# Shaping a minibinder against a PWWP domain-containing protein

The starting design is a helical minibinder of 66 residues that rests its second and third helices against a PWWP domain-containing protein from Alteromonadales.

Target sequence, possibly one domain of the protein: MAFVLKKENTVWWPVTIKMPTDGGELQDVKCQAKFKILTTDEYEALKKVSDIEFLCAVVVDFGGDIKDEAGLAIPCNEKTKHRLFKSAGYVRLGFVAAYHEAAGGYREKN

Starting binder: DDLIERLEEIVEYFKRYDVRPSKEVRRIILDLYDAAAREVFRRGSEDFSRLFRLAFDIGHFFYLNQ

Binder helix 2 lies near target P20 and L26. Helix 3 sets hydrophobic side chains against the target helix bearing L93, V96 and H100, and the binder's tail reaches target Y43 and A103. All structures and mutation effects here come from computation rather than experiment.

Each step mutates the template, meaning the best design so far. Residues belong to the binder unless marked as the target's.

## Helix 3 and the tail

Step 1. What does S49R/F52L/F56Q do? S49 has no lasting contact, F52 lies against target D51, R92, L93 and V96, and F56 against target Y43, K47, F54, V96 and H100.

Result: The variant scores below the template and cannot be placed reliably. Losing two aromatic rings may be the cause, though the mutations are not separated.

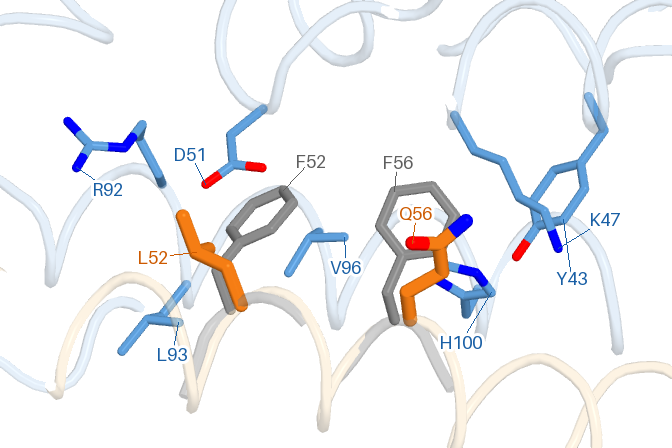
F52L/F56Q overlaid on the earlier pose near target Y43, L93, V96 and H100, with old side chains gray, new ones orange and target residues blue. The close-ups each come from a single predicted structure, whose polar contacts are dashed; the text counts only contacts that most of the models share.

Step 2. How does L51Q fare, given that L51 touches target L93?

Result: It is predicted to be deleterious, and the pose becomes uncertain. A polar amide probably makes a poor partner for the target's leucine.

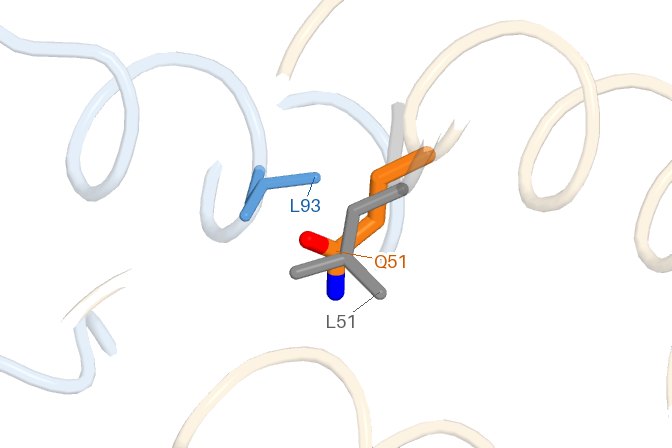
L51Q beside target L93.

Step 3. What follows from F48I/L64K? F48 meets target G89 and L93, while L64 meets target Y43, H100, A103 and R107.

Result: The pair scores below the template, with no dependable pose. Lysine near target R107 could be unfavorable, but either mutation may be responsible.

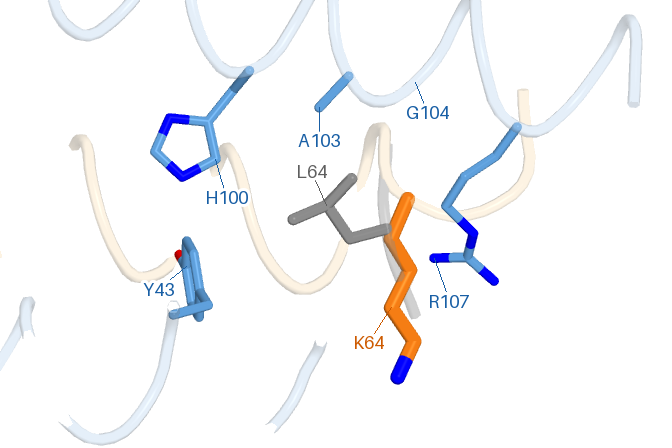
L64K overlaid on the earlier pose near target Y43, H100 and R107.

Step 4. What about G59A/L64E? G59 only grazes target H100, and L64 sits as just described.

Result: This pair is predicted to be deleterious, and its placement is unclear. Both charged replacements of L64 occur in lower-scoring variants, suggesting a preference for a nonpolar side chain.

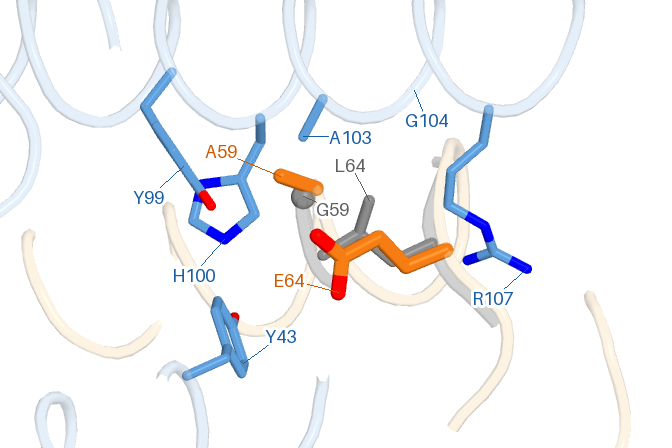
G59A/L64E overlaid on the earlier pose near target Y43, H100 and R107.

## Across helices 2 and 3

Step 5. What happens with F41V/F52I? F41 contacts target P20, L26, Y90 and L93, and F52 contacts target D51, R92, L93 and V96.

Result: The variant scores above the template and replaces it. V41 gives up target L93 and I52 gives up target V96, while salt bridges appear from D34 to target K18 and from R38 to target D28. The smaller side chains may let helix 2 settle closer.

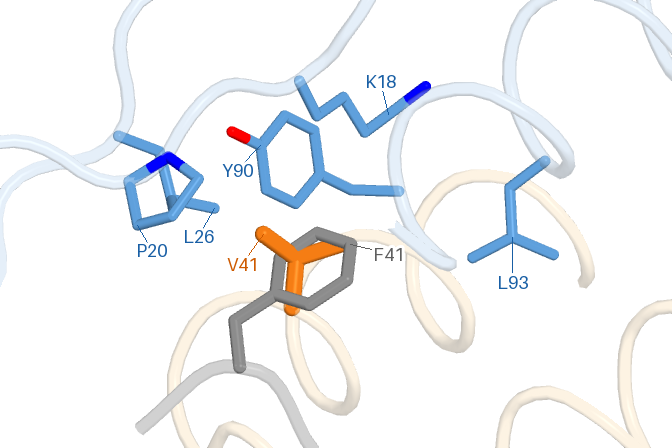
F41V among target K18, P20, L26, Y90 and L93.

Step 6. How does R38Y/V41F/Y63R compare? R38 touches target K18 and L26 and pairs with target D28. V41 meets target P20, L26 and Y90, and Y63 meets target H100 and G104.

Result: It scores far below the template and has no reliable pose. Removing a salt bridge while restoring bulk at position 41 plausibly spoils the fit of helix 2.

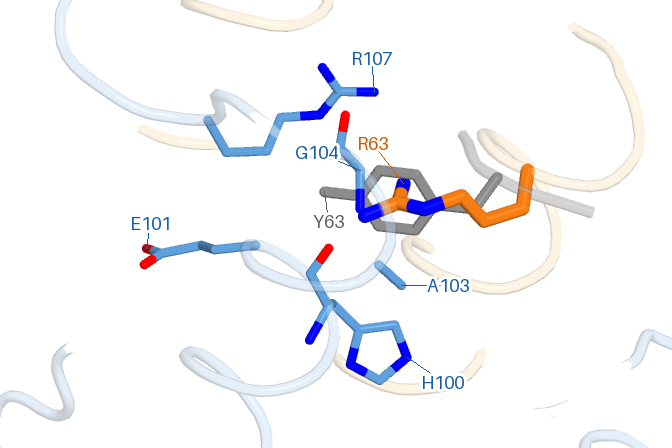
Y63R overlaid on the earlier pose near target H100, G104 and R107.

Step 7. What is the effect of R38M/F48L/F56L? R38 pairs with target D28, and F48 covers target G89, Y90 and L93. F56 nestles among target residues including F54, V96 and H100, its backbone hydrogen-bonded to target Y43.

Result: The set is predicted to be strongly deleterious, leaving the pose unresolved. Loss of the R38 charge or the broad F56 ring could explain this.

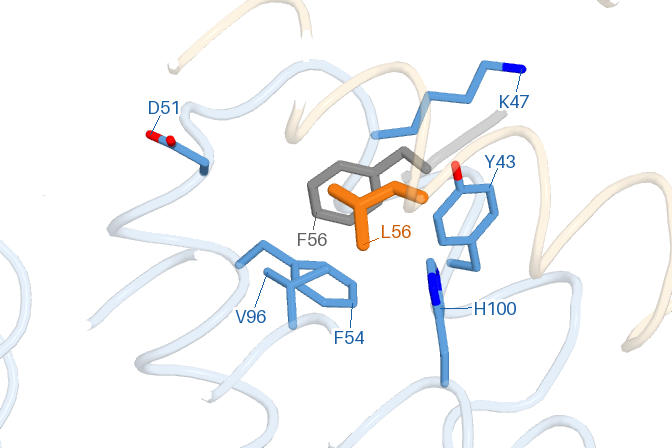
F56L among target Y43, K47, F54, V96 and H100.

Step 8. What does Y33K/A55D/Y63R do? Y33 brushes target L93, A55 touches target V96, and Y63 rests on target H100 and G104.

Result: Predicted to be beneficial, this variant becomes the template. K33 reaches target Y106, and D55 keeps target V96 while hydrogen-bonding to target H100 and Y106. R63 makes no lasting contact, but N65 gains hydrogen bonds to target L38 and T40. The new polar contacts may outweigh the lost tyrosine packing.

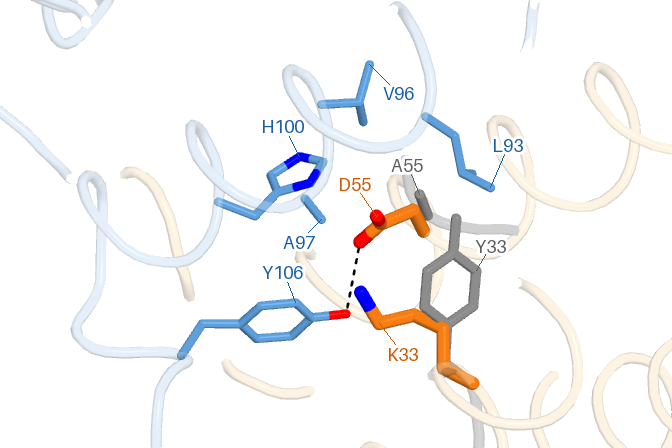
A55D and Y33K near target V96, H100 and Y106.

Step 9. Where does K33Y/L51T/I52L land? K33 touches target Y106, L51 touches target L93, and I52 meets target D51, R92 and L93.

Result: It scores far below the template. Y33 loses target Y106, T51 still meets target L93, and L52 adds target V96. The lost contact may matter, as may a more polar position 51, echoing step 2.

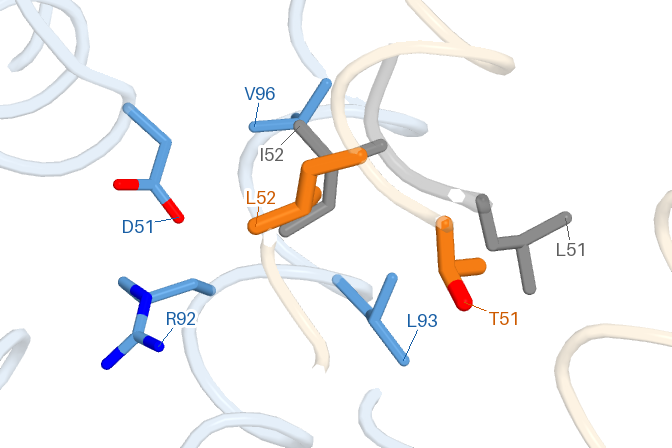
I52L and L51T near target D51, R92, L93 and V96.

Step 10. What comes of D34R/R38T/N65H? D34 and R38 pair with target K18 and D28, respectively, and N65 hydrogen-bonds to target L38, T40 and Y99.

Result: The combination is predicted to be deleterious. R34 pairs with target E108 instead, T38 keeps only target L26, and H65 loses steady contact. One new salt bridge apparently cannot replace the polar links removed.

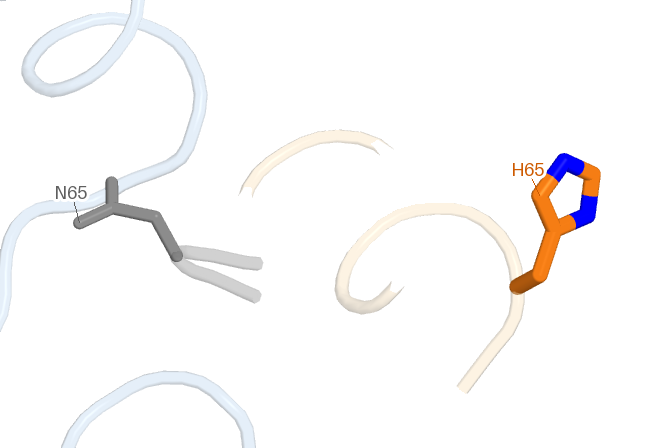
N65H with the old binder overlaid on the new pose and no target residue close enough to draw.

## Along helix 3

Step 11. What does F48P do where F48 covers target G89, Y90 and L93?

Result: Proline scores below the template. It keeps target G89 and L93 but loses Y90. The cost may come from proline's constraints on the helix backbone more than from the missing ring.

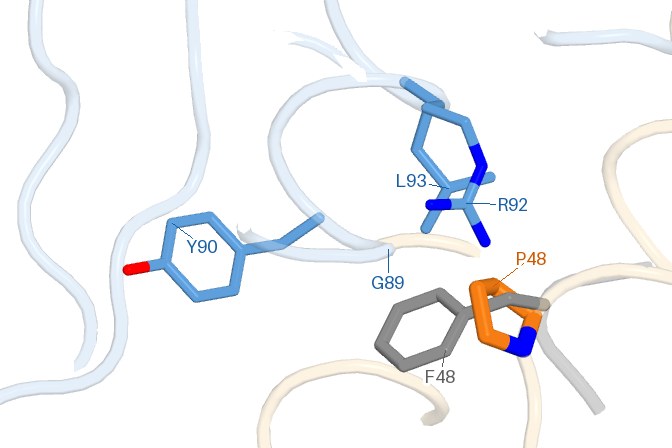
F48P beside target G89, Y90 and L93.

Step 12. How does G59A fare alone, with G59 making no steady contact in this template?

Result: It is predicted to be beneficial and is carried forward. A59 touches target H100, so its methyl probably fills a small gap, and alanine also favors helices. This points to L64E as the liability in step 4, although that template differs.

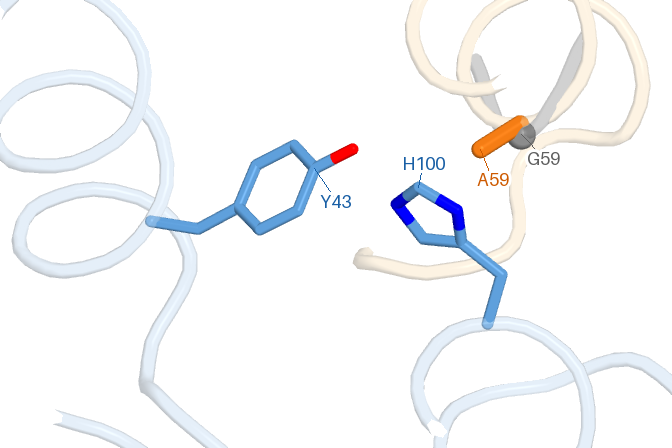
G59A near target Y43 and H100.

## Helix 2 and the target strands

Step 13. What happens with R38D/S45P/F48T? R38 pairs with target D28 but lies near the like charge of target K18. S45 has no regular partner, and F48 covers target G89, Y90 and L93.

Result: The set is predicted to be neutral, so the template stays. D38 pairs with target K18, P45 makes no steady contact, and T48 keeps target G89 and L93. One salt bridge seems to substitute for another.

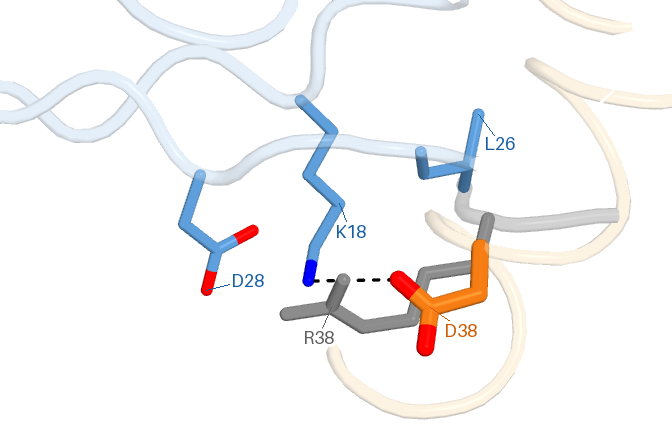
R38D beside target K18, L26 and D28.

Step 14. What about A37V/R38H/A59I? A37 touches target K18, R38 pairs with target D28, and A59 touches target H100.

Result: The variant scores below the template, and its pose shifts. I59 adds target G105 and Y106, but V37 leaves target K18, H38 keeps only target L26, and D34 loses its salt bridge. Added bulk may displace helix 2.

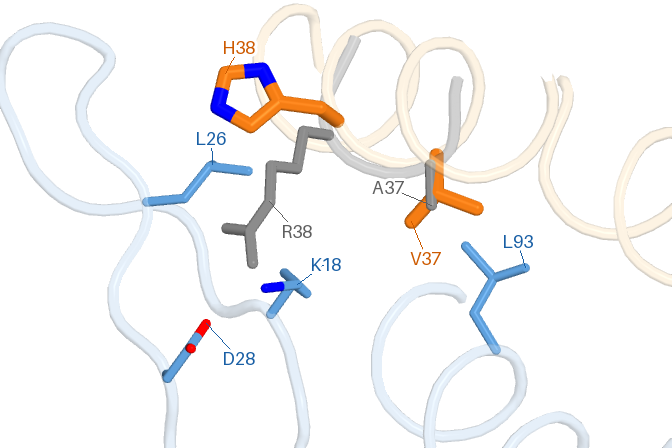
R38H and A37V near target K18, L26, D28 and L93.

Step 15. How does A37I/R53K compare? A37 rests on target K18, while R53 has no lasting contact.

Result: It is predicted to be strongly deleterious. I37 only skims target K18 and L93, K53 has no steady partner, and R38 loses its bridge to target D28. As in step 14, a branched residue at position 37 may wedge helix 2 away.

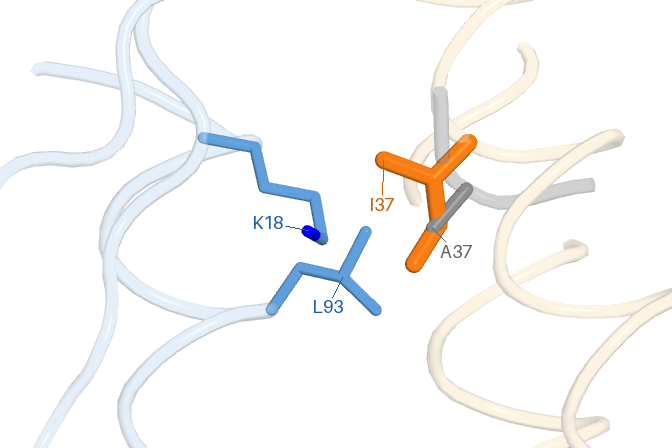
A37I near target K18 and L93.

## Helix 3 and the amino terminus

Step 16. What does S49D/L51M/H60D do? L51 touches target L93, and neither S49 nor H60 has a steady partner.

Result: The variant scores above the template and takes its place. M51 keeps target L93, and D60 forms a salt bridge with target K47. That bridge or methionine's flexible packing may offset the like charges brought together, D49 near target D51 and D60 near target E44.

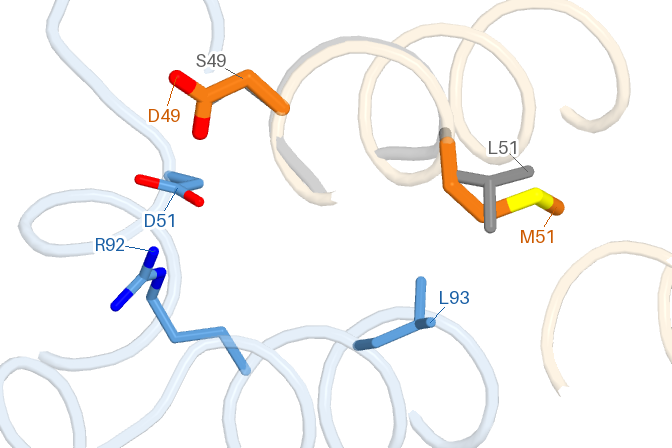
L51M and S49D near target D51, R92 and L93.

Step 17. What follows from D1S/Y13E, at two positions without lasting target contacts?

Result: The pair is predicted to be neutral and is not kept. Neither new residue engages the target, which probably explains the outcome.

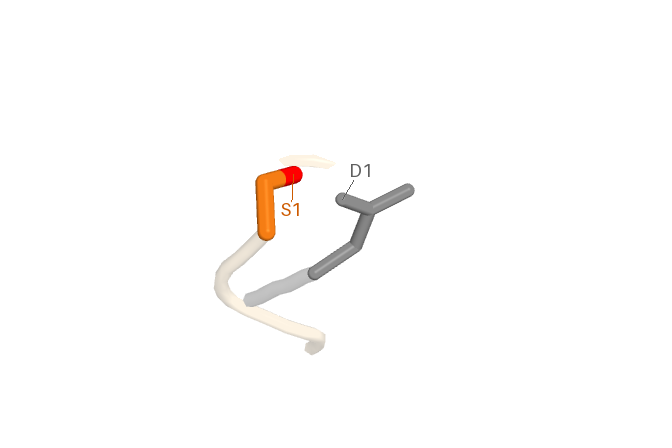
D1S, with no target residue close enough to draw.

Step 18. How does D2S/F48T fare? D2 has no steady partner, and F48 now touches target G89 and Y90.

Result: It scores about level with the template, which stays. S2 remains unengaged and T48 keeps only target G89, again suggesting that the ring at position 48 is dispensable.

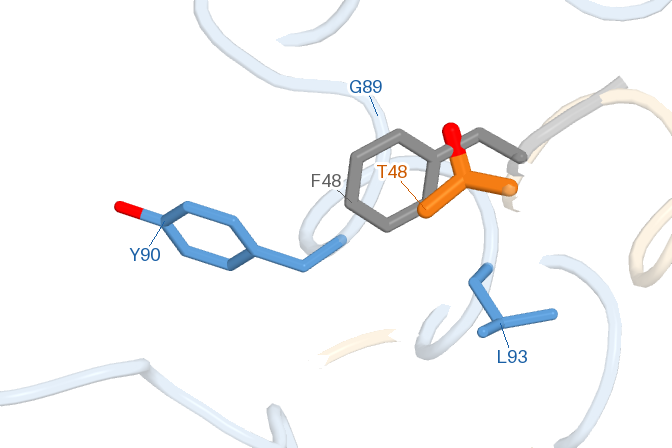
F48T near target G89, Y90 and L93.

## The whole interface

The best design is the variant from step 16, which scores far above the start. It carries F41V/F52I, Y33K/A55D/Y63R, G59A and S49D/L51M/H60D.

Final binder: DDLIERLEEIVEYFKRYDVRPSKEVRRIILDLKDAAAREVVRRGSEDFDRMIRLDFDIADFFRLNQ

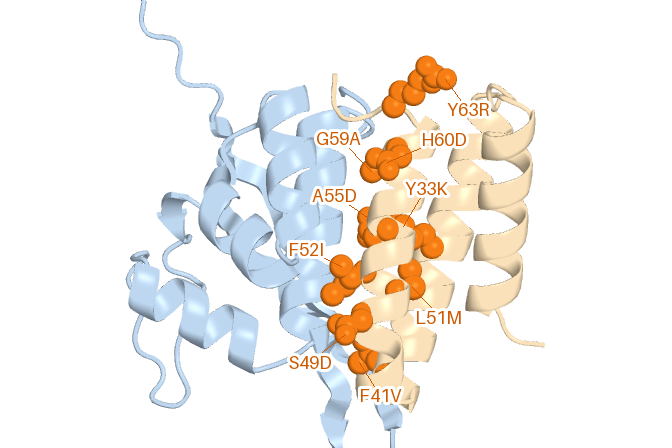
The final complex, with the target pale blue, the binder pale orange and side chains that differ from the start as orange spheres.

The predictions favor a hydrophobic center on helix 3: leucine or methionine at 51 against target L93, I52 beside it, and F56 among target Y43, F54, V96 and H100. Nearby, they favor compact side chains, with A37 at target K18, V41 at target P20 and L26, and A59 at target H100.

Around that center, the favored designs carry matched polar groups: D34 for target K18, D55 for target H100, D60 for target K47, and a salt-bridging residue at 38, either arginine for target D28 or aspartate for target K18. Position 48 accepts phenylalanine or threonine.

The predictions argue against glutamine at 51 and proline at 48, each tested alone. With less certainty, because the mutations come in groups, they also disfavor branching at 37, phenylalanine at 41, an uncharged residue at 38, loss of the ring at 56 and a charge at 64.